Mutating a nanobody against a bacterial acylphosphatase

The target is an acylphosphatase from Alphaproteobacteria, possibly a single domain of the full protein. The site combines one face of a helix with the neighboring edge of a beta sheet.

Target sequence: MVEDRIARRITVIGKVQGVWFRAWTIEQATAIGGIDGWVRNRMDGSVEALAAGPADKVEALIAKLHEGSPASRVDRVEVEDTPGIVGPGFVQKPTV

Starting nanobody (VHH) sequence: EVQLVESGGGLVQAGGSLRLSCVASGITVEDSLLAWYRQPPGNERDWVATIIRKYTVYADSVKGRFTVSRDNAKNTLYLQMNSLEPEDTATYYCWDSYNKIWGQGTLVTVSS

Predicted starting complex, target first:
């Protein structure tokens, strides 16, 4: 039997670039464990992440993203289902 | 159609308590990713607390004073606010991250 595995695309809107948000997100995902995916800046000023793994762990990360890095100010978090094809590990991707 | 309707705001003296409600329709609060935000007068909207299944997370400024909870039978999210300070004055909003819907907000004014 396979654990419930989900994948989510997350968009974080606010003062979220230039505030170590991506590095902080990687730290949170690593601390929770079992999450594959990535985080990146977007040119519109938002931070985008894709997180895949056991539902409990992905949901824990999404909750942390509302808090954001210490210097950030998160205005809102948007979440979408996604096919979520990612390799192992949680990494930073280039800005798009 | 998803709707979130906040209530319970009002005028309260510093040190007082209020409980806010967010009544939901079109979703089940038990299964939802919901958050409380607040917008102080003349300022940007700040995150307050998030609930997703059994996880709760609070902003540092409200830890120990605010508690989020659910009543699944009433499909309602609550924010219990204790030890209120003038800095807690804001319009409080309920947010659904999946449907990207805000409630209309409820105003809390804390007088010194």
């Amino acid at each position: 039997m396979v654990e419930d595995r989900i994948a989510r695309r997350i968009t974080v809107i606010g003062k979220v670039q230039g505030v170590w948000f991506r590095a902080w997100t990687i730290e949170q995902a690593t601390a929770i464990g079992g999450i594959d995916g990535w985080v990146r800046n977007r040119m519109d000023g938002s931070v985008e992440a894709l997180a895949a793994g056991p539902a409990d762990k992905v949901e824990a990360l999404i909750a942390k993203l509302h808090e954001g890095s210490p210097a950030s100010r998160v205005d809102r978090v948007e979440v979408e289902d996604t096919p979520g094809i990612v390799g192992p590990g949680f990494v930073q991707k280039p800005t798009v | 159609e998803v709707q979130l309707v906040e209530s319970g705001g009002g005028l309260v003296q510093a040190g007082g308590s209020l409980r806010l409600s967010c009544v939901a329709s079109g979703i089940t609060v038990e299964d939802s990713l919901l958050a409380w935000y607040r917008q102080p007068p003349g300022n940007e909207r700040d995150w307050v607390a998030t609930i997703i299944r059994k996880y709760t997370v609070y902003a540092d400024s409200v830890k120990g004073r605010f508690t989020v909870s659910r009543d699944n039978a009433k499909n309602t999210l609550y924010l219990q606010m204790n030890s209120l300070e003038p800095e807690d004055t804001a319009t409080y909003y309920c947010w659904d991250s999946y449907n990207k819907i805000w409630g209309q907000g409820t105003l809390v004014t804390v007088s010194s």

All structures and binding outcomes described here are computed predictions, and none comes from an assay. Numbering is sequential along each chain and follows no antibody scheme. Residues belong to the nanobody unless marked as the target's.

At the start, the nanobody's CDR2 loop lies against the target helix spanning Asp56 to Glu67, while CDR3 runs beside the target strand spanning Val74 to Asp81. Leu33 of CDR1 sits between the two, and framework residues Tyr37, Trp47 and Trp102 extend the interface. Each step mutates the parent sequence, meaning the best design so far, and is compared with it.

Step 1. The CDR1 mutation p.Asp31Asn is predicted to leave the stability of the complex essentially unchanged. Neither the acid nor its neutral amide makes a lasting contact with the target, which suggests that this charge matters little. The parent sequence keeps Asp31.

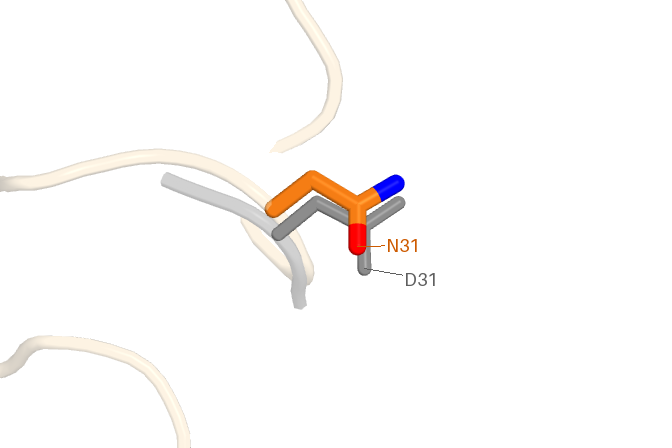
The site of p.Asp31Asn, with the old side chain gray and the new one orange; target residues, blue in close-ups, are too distant to appear. The close-ups each come from a single predicted structure, whose polar contacts are dashed; the text goes by what most predictions agree on, which may be fewer bonds.

Step 2. In CDR3, p.Ser97Asp is predicted to destabilize the complex greatly. Ser97 hydrogen-bonds to the backbone of target Val77 and pairs its own backbone with that of target Val79, whereas the variant has no reliable binding pose. A carboxylate probably suits this strand edge poorly, since it is costly to bury and cannot donate a hydrogen bond. Ser97 stays.

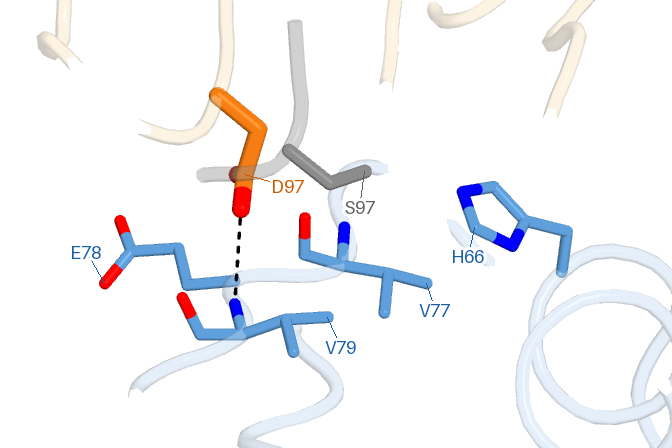
The mutation p.Ser97Asp beside target His66, Val77, Glu78 and Val79.

Step 3. Spanning CDR2 and CDR3, p.Tyr55Lys/p.Val57Trp/p.Tyr98Glu/p.Lys100Asp is predicted to destabilize the complex severely and is discarded. In the parent sequence, Tyr55 and Val57 rest on the target helix, Tyr98 hydrogen-bonds to target Arg8, and Lys100 forms a salt bridge with target Glu80. The variant cannot be placed with confidence. Two new acids near an acidic strand may be repelled, but no single mutation can be blamed.

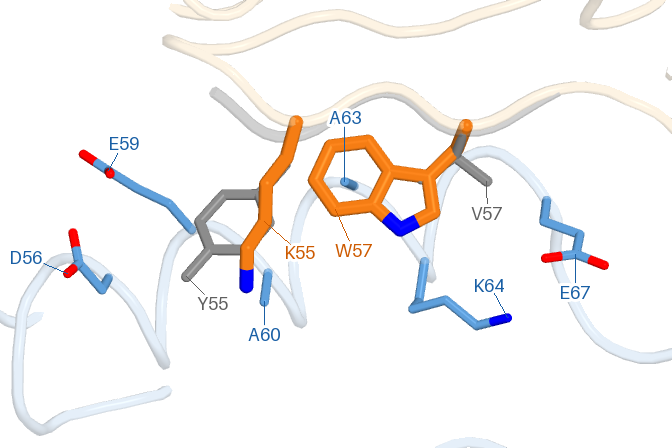
The mutations p.Tyr55Lys/p.Val57Trp, overlaid on the parent's pose near target Asp56, Ala60 and Ala63.

Step 4. A large destabilization is predicted for p.Tyr55Arg in CDR2. Tyr55 lies against target Asp56 and Ala60 and hydrogen-bonds to the former's backbone, while arginine yields no dependable pose. Despite the nearby acids, this patch seems to prefer an uncharged packing surface to a flexible cation. The parent sequence stands.

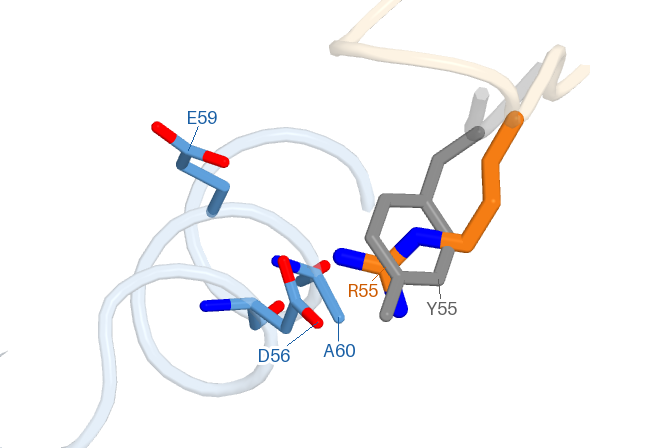
The mutation p.Tyr55Arg, overlaid on the parent's pose near target Asp56, Glu59 and Ala60.

Step 5. Together, p.Thr50Gly/p.Arg53Lys/p.Trp95Gln/p.Tyr98Asp are predicted to destabilize the complex greatly and are dropped. In the parent's CDR2, Thr50 touches target His66 and Arg53 pairs with target Glu59. In CDR3, Trp95 covers target Arg76 and Glu78, and Tyr98 covers target Arg8 and Val79. Losing two aromatic side chains plausibly costs much packing, although the variant's pose is uncertain and the effects cannot be separated.

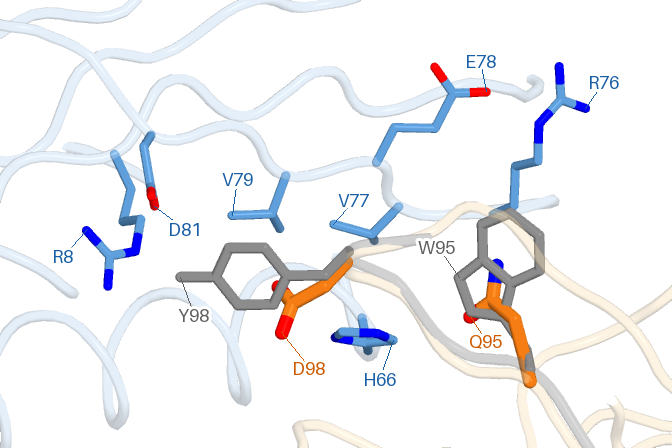
The mutations p.Trp95Gln/p.Tyr98Asp, overlaid on the parent's pose near target Arg8, Arg76, Glu78 and Val79.

Step 6. The CDR3 mutation p.Ser97Tyr is predicted to destabilize the complex sharply. No credible arrangement replaces serine's bonds to target Val77 and Val79. Tyrosine retains a hydroxyl, but carries it on a ring that probably holds the two backbones apart. Serine is retained.

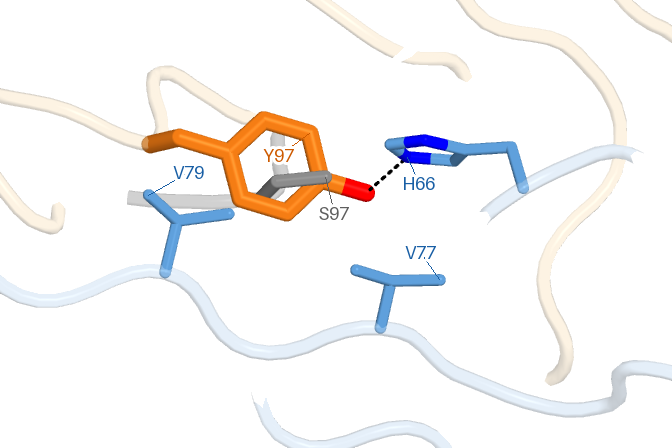
The mutation p.Ser97Tyr with target His66, Val77 and Val79.

Step 7. At the same position, p.Ser97Trp is predicted to destabilize the complex strongly and is rejected. The variant has no well-defined pose, consistent with an indole being too bulky where serine fits against the target strand.

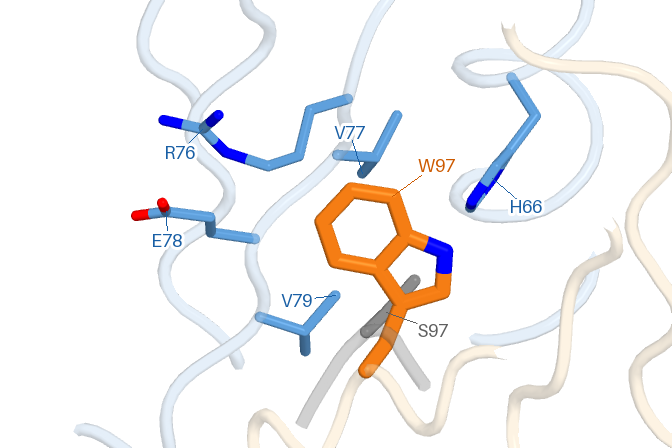
The mutation p.Ser97Trp with target His66 and Arg76 through Val79.

Step 8. With p.Tyr98Leu in CDR3, the predicted complex is less stable. Tyr98 packs against target Arg8 and Val79 and hydrogen-bonds to that arginine. Leucine offers neither a flat ring nor a hydroxyl, a likely reason for the loss, though its own contacts are unresolved. Tyr98 remains.

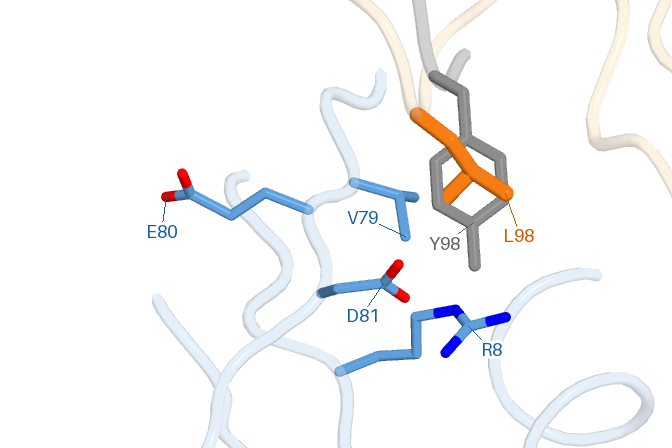
The mutation p.Tyr98Leu near target Arg8, Val79, Glu80 and Asp81.

Step 9. In CDR2, p.Tyr55Leu is predicted to stabilize the complex. Leucine gives up tyrosine's contacts with target Asp56 and settles against target Ala60 and Ala63, whose methyl groups plausibly suit an aliphatic partner. Elsewhere, Tyr37 gains a hydrogen bond to the backbone of target Val77 and Thr50 gains one to target His66, while Leu33 leaves target Ile62. The benefit may therefore come partly from a wider adjustment. Leu55 enters the parent sequence.

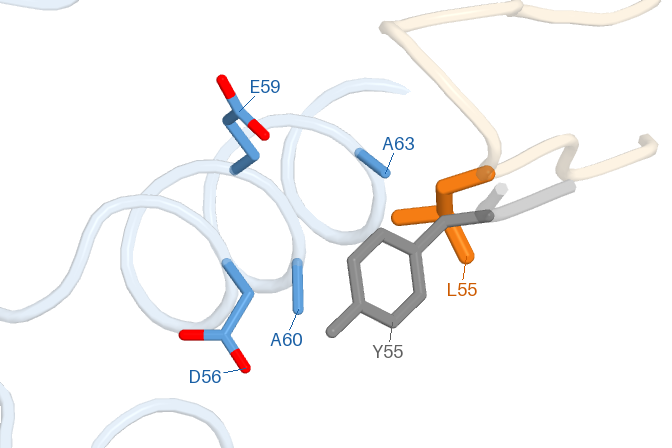
The mutation p.Tyr55Leu beside target Asp56, Glu59, Ala60 and Ala63.

Step 10. The CDR3 mutation p.Tyr98Phe is predicted to destabilize the complex. Phenylalanine preserves the parent's packing against target Arg8, Val79 and Glu80 but loses the hydrogen bond to the arginine, and Leu55 slips off target Ala63. Taken with step 8, this suggests that the hydroxyl contributes something packing cannot supply. Tyrosine is kept.

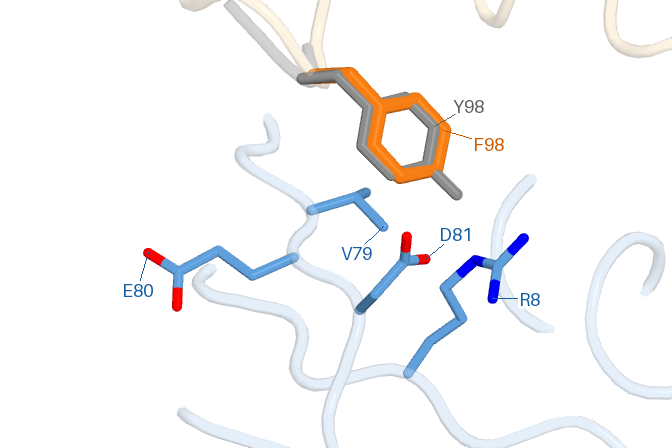
The mutation p.Tyr98Phe near target Arg8, Val79, Glu80 and Asp81.

Step 11. Across CDR2 and CDR3, p.Val57Thr/p.Ser97Val/p.Asn99Gly/p.Lys100Gln is predicted to destabilize the complex severely and is set aside. Asn99 has no stable contact to lose, but the other mutations add polarity opposite target Ala63, remove the serine hydroxyl at the strand edge and neutralize the partner of target Glu80. Any of these could contribute, and no trustworthy pose emerges to distinguish them.

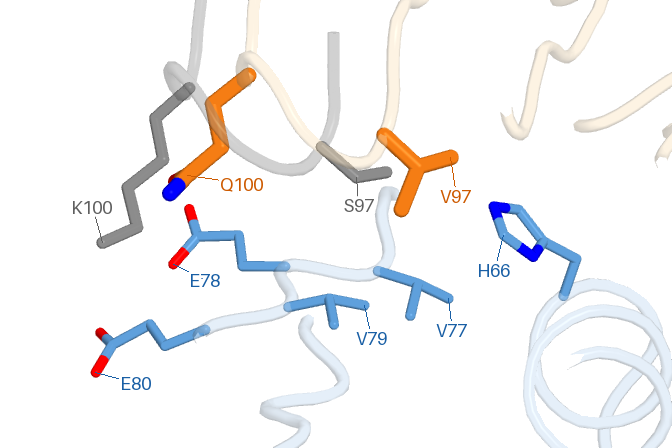
The mutations p.Ser97Val/p.Lys100Gln with target His66 and Val77 through Glu80.

Step 12. In CDR1, p.Leu33Tyr is predicted to stabilize the complex greatly. Leu33 touches only target Val79, whereas tyrosine also packs against target Glu59 and Ile62 and hydrogen-bonds to target Arg8 and Glu59. Its length and polar tip appear to let it bridge helix and sheet. Tyr98 gains a hydrogen bond to target Asp81, and Tyr37 switches its bond from target Val77 to target His66. Tyr33 joins Leu55 in the parent sequence.

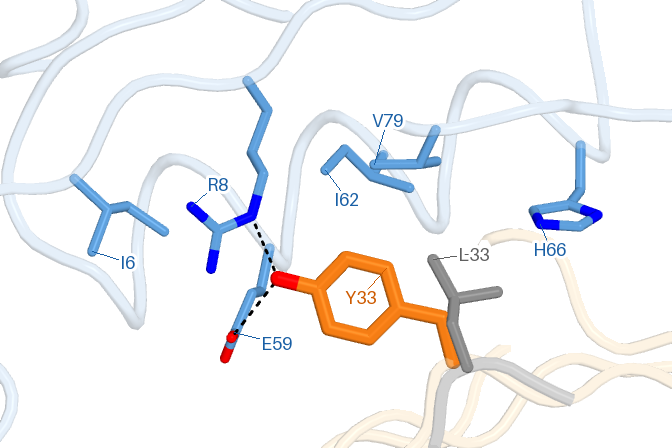
The mutation p.Leu33Tyr among target Arg8, Glu59, Ile62 and Val79.

Step 13. Destabilization is predicted for p.Tyr33Phe. The ring still meets target Glu59 and Ile62, but the hydrogen bonds to target Arg8 and Glu59 disappear, along with the contact to target Val79. The hydroxyl thus seems to account for part of tyrosine's advantage, and Tyr33 stays.

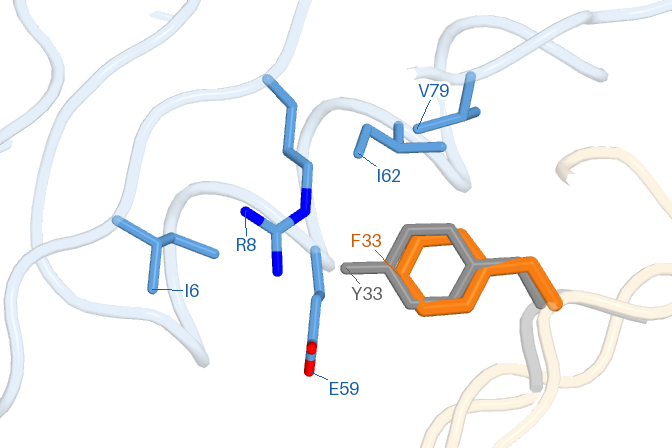
The mutation p.Tyr33Phe among target Arg8, Glu59, Ile62 and Val79.

Step 14. At the same CDR1 position, p.Tyr33Val is predicted to destabilize the complex strongly. The variant has no convincing pose. Valine lacks the hydroxyl and is presumably too short to span the space between target Arg8 and Glu59. The parent sequence is unchanged.

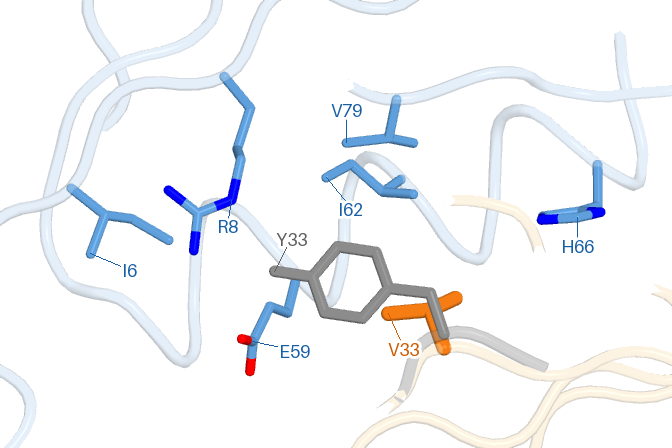
The mutation p.Tyr33Val, overlaid on the parent's pose near target Arg8, Glu59, Ile62 and Val79.

Step 15. Involving all three CDRs, p.Tyr33Val/p.Ile52Val/p.Leu55Tyr/p.Asn99Gly is predicted to stabilize the complex, and all four mutations are carried forward. Of Tyr33's contacts, Val33 keeps only target Ile62, which Val52 releases while staying against target Glu59 and Ala63. Tyr55 regains its bond to the backbone of target Asp56 and covers target Asp56, Glu59 and Ala60. Gly99, like asparagine, makes no steady contact, but Ser97 and Lys100 add packing against target Glu78 and Glu80, respectively. Because Val33 alone is very unfavorable, the gain evidently depends on its companions. Glycine might ease the CDR3 turn while CDR2 repacks, but the contacts do not establish which change compensates.

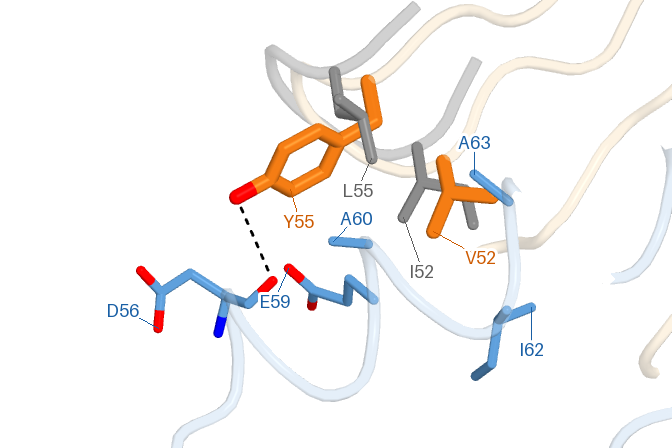
The mutations p.Ile52Val/p.Leu55Tyr beside target Asp56, Glu59, Ala60, Ile62 and Ala63.

Step 16. The CDR2 mutation p.Val52Thr is predicted to destabilize the complex greatly. Valine packs against target Glu59 and Ala63, whereas threonine only grazes the alanine. Arg53 also loses its packing and salt bridge with target Glu59, and Tyr55 its hydrogen bond to target Asp56. Since valine and threonine are similar in shape, a nonpolar side chain here probably helps seat the whole loop. Val52 is kept.

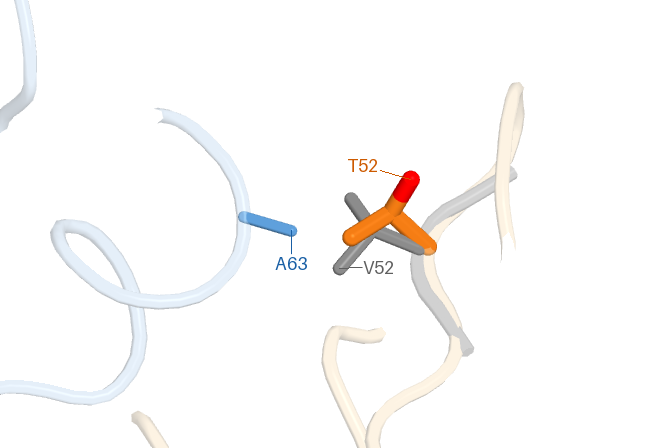
The mutation p.Val52Thr near target Ala63, with the parent nanobody overlaid on the variant's pose.

Step 17. For p.Arg53Lys/p.Val57Ile/p.Ser97Asp/p.Lys100Met, in CDR2 and CDR3, the prediction is a much less stable complex, so the parent sequence stands. The first two mutations conservatively alter the partners of target Glu59 and Ala63, while methionine cannot form the salt bridge to target Glu80. Step 2 makes Asp97 a likely contributor, but its share is not isolated and the new contacts are uncertain.

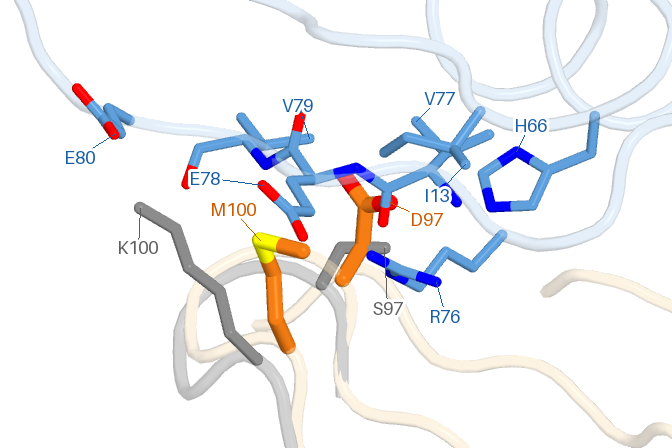
The mutations p.Ser97Asp/p.Lys100Met, overlaid on the parent's pose near target Arg76 through Glu80.

Step 18. On its own, p.Ser97Val in CDR3 is predicted to destabilize the complex severely. Ser97 bonds to the backbones of target Val77 and Val79 and fits against target Glu78 and Val79, whereas valine gives no reliable pose. Even a modest, branched side chain without a hydroxyl seems incompatible with this close approach. Ser97 remains.

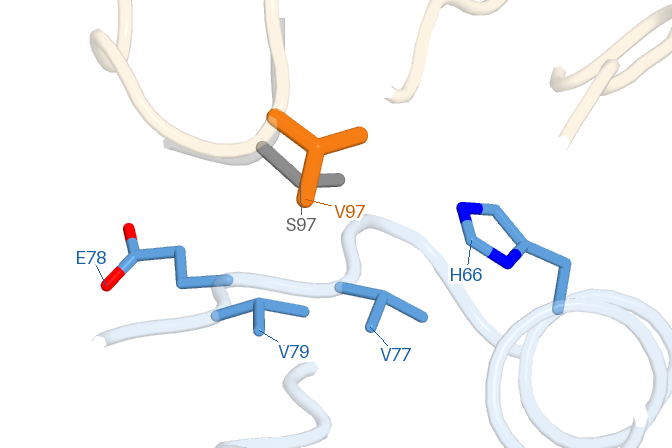
The mutation p.Ser97Val beside target His66, Val77, Glu78 and Val79.

The best design is that of step 15. With Tyr55 restored, it differs from the start by p.Leu33Val/p.Ile52Val/p.Asn99Gly. Its interface is modelled with confidence, and its complex is predicted to be far more stable than the starting one.

Final sequence: EVQLVESGGGLVQAGGSLRLSCVASGITVEDSVLAWYRQPPGNERDWVATIVRKYTVYADSVKGRFTVSRDNAKNTLYLQMNSLEPEDTATYYCWDSYGKIWGQGTLVTVSS

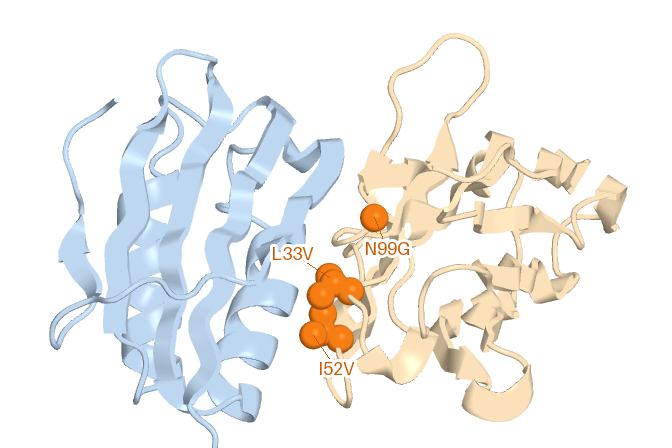
The final complex, with the target pale blue, the nanobody pale orange and the side chains that differ from the start as orange spheres.

Along the target's sheet, the predictions favor a CDR3 that bonds directly to the exposed backbone. Position 97 calls for serine, with acidic, aromatic and branched replacements best avoided. Position 98 favors tyrosine, whose ring and hydroxyl both engage target Arg8. Trp95 covers the strand and Lys100 pairs with target Glu80, although neither is tested alone. The framework aromatics Tyr37, Trp47 and Trp102 add packing and are never varied.

Along the helix, the predictions favor a nonpolar residue at position 52, next to the salt bridge from Arg53 to target Glu59, and tyrosine or leucine at 55, depending on context. They disfavor threonine at 52 and arginine at 55. Between helix and sheet, position 33 can carry a hydrogen-bonding tyrosine, or valine when accompanied by Val52, Tyr55 and Gly99. That combination gives the most stable predicted complex and is best kept as a set.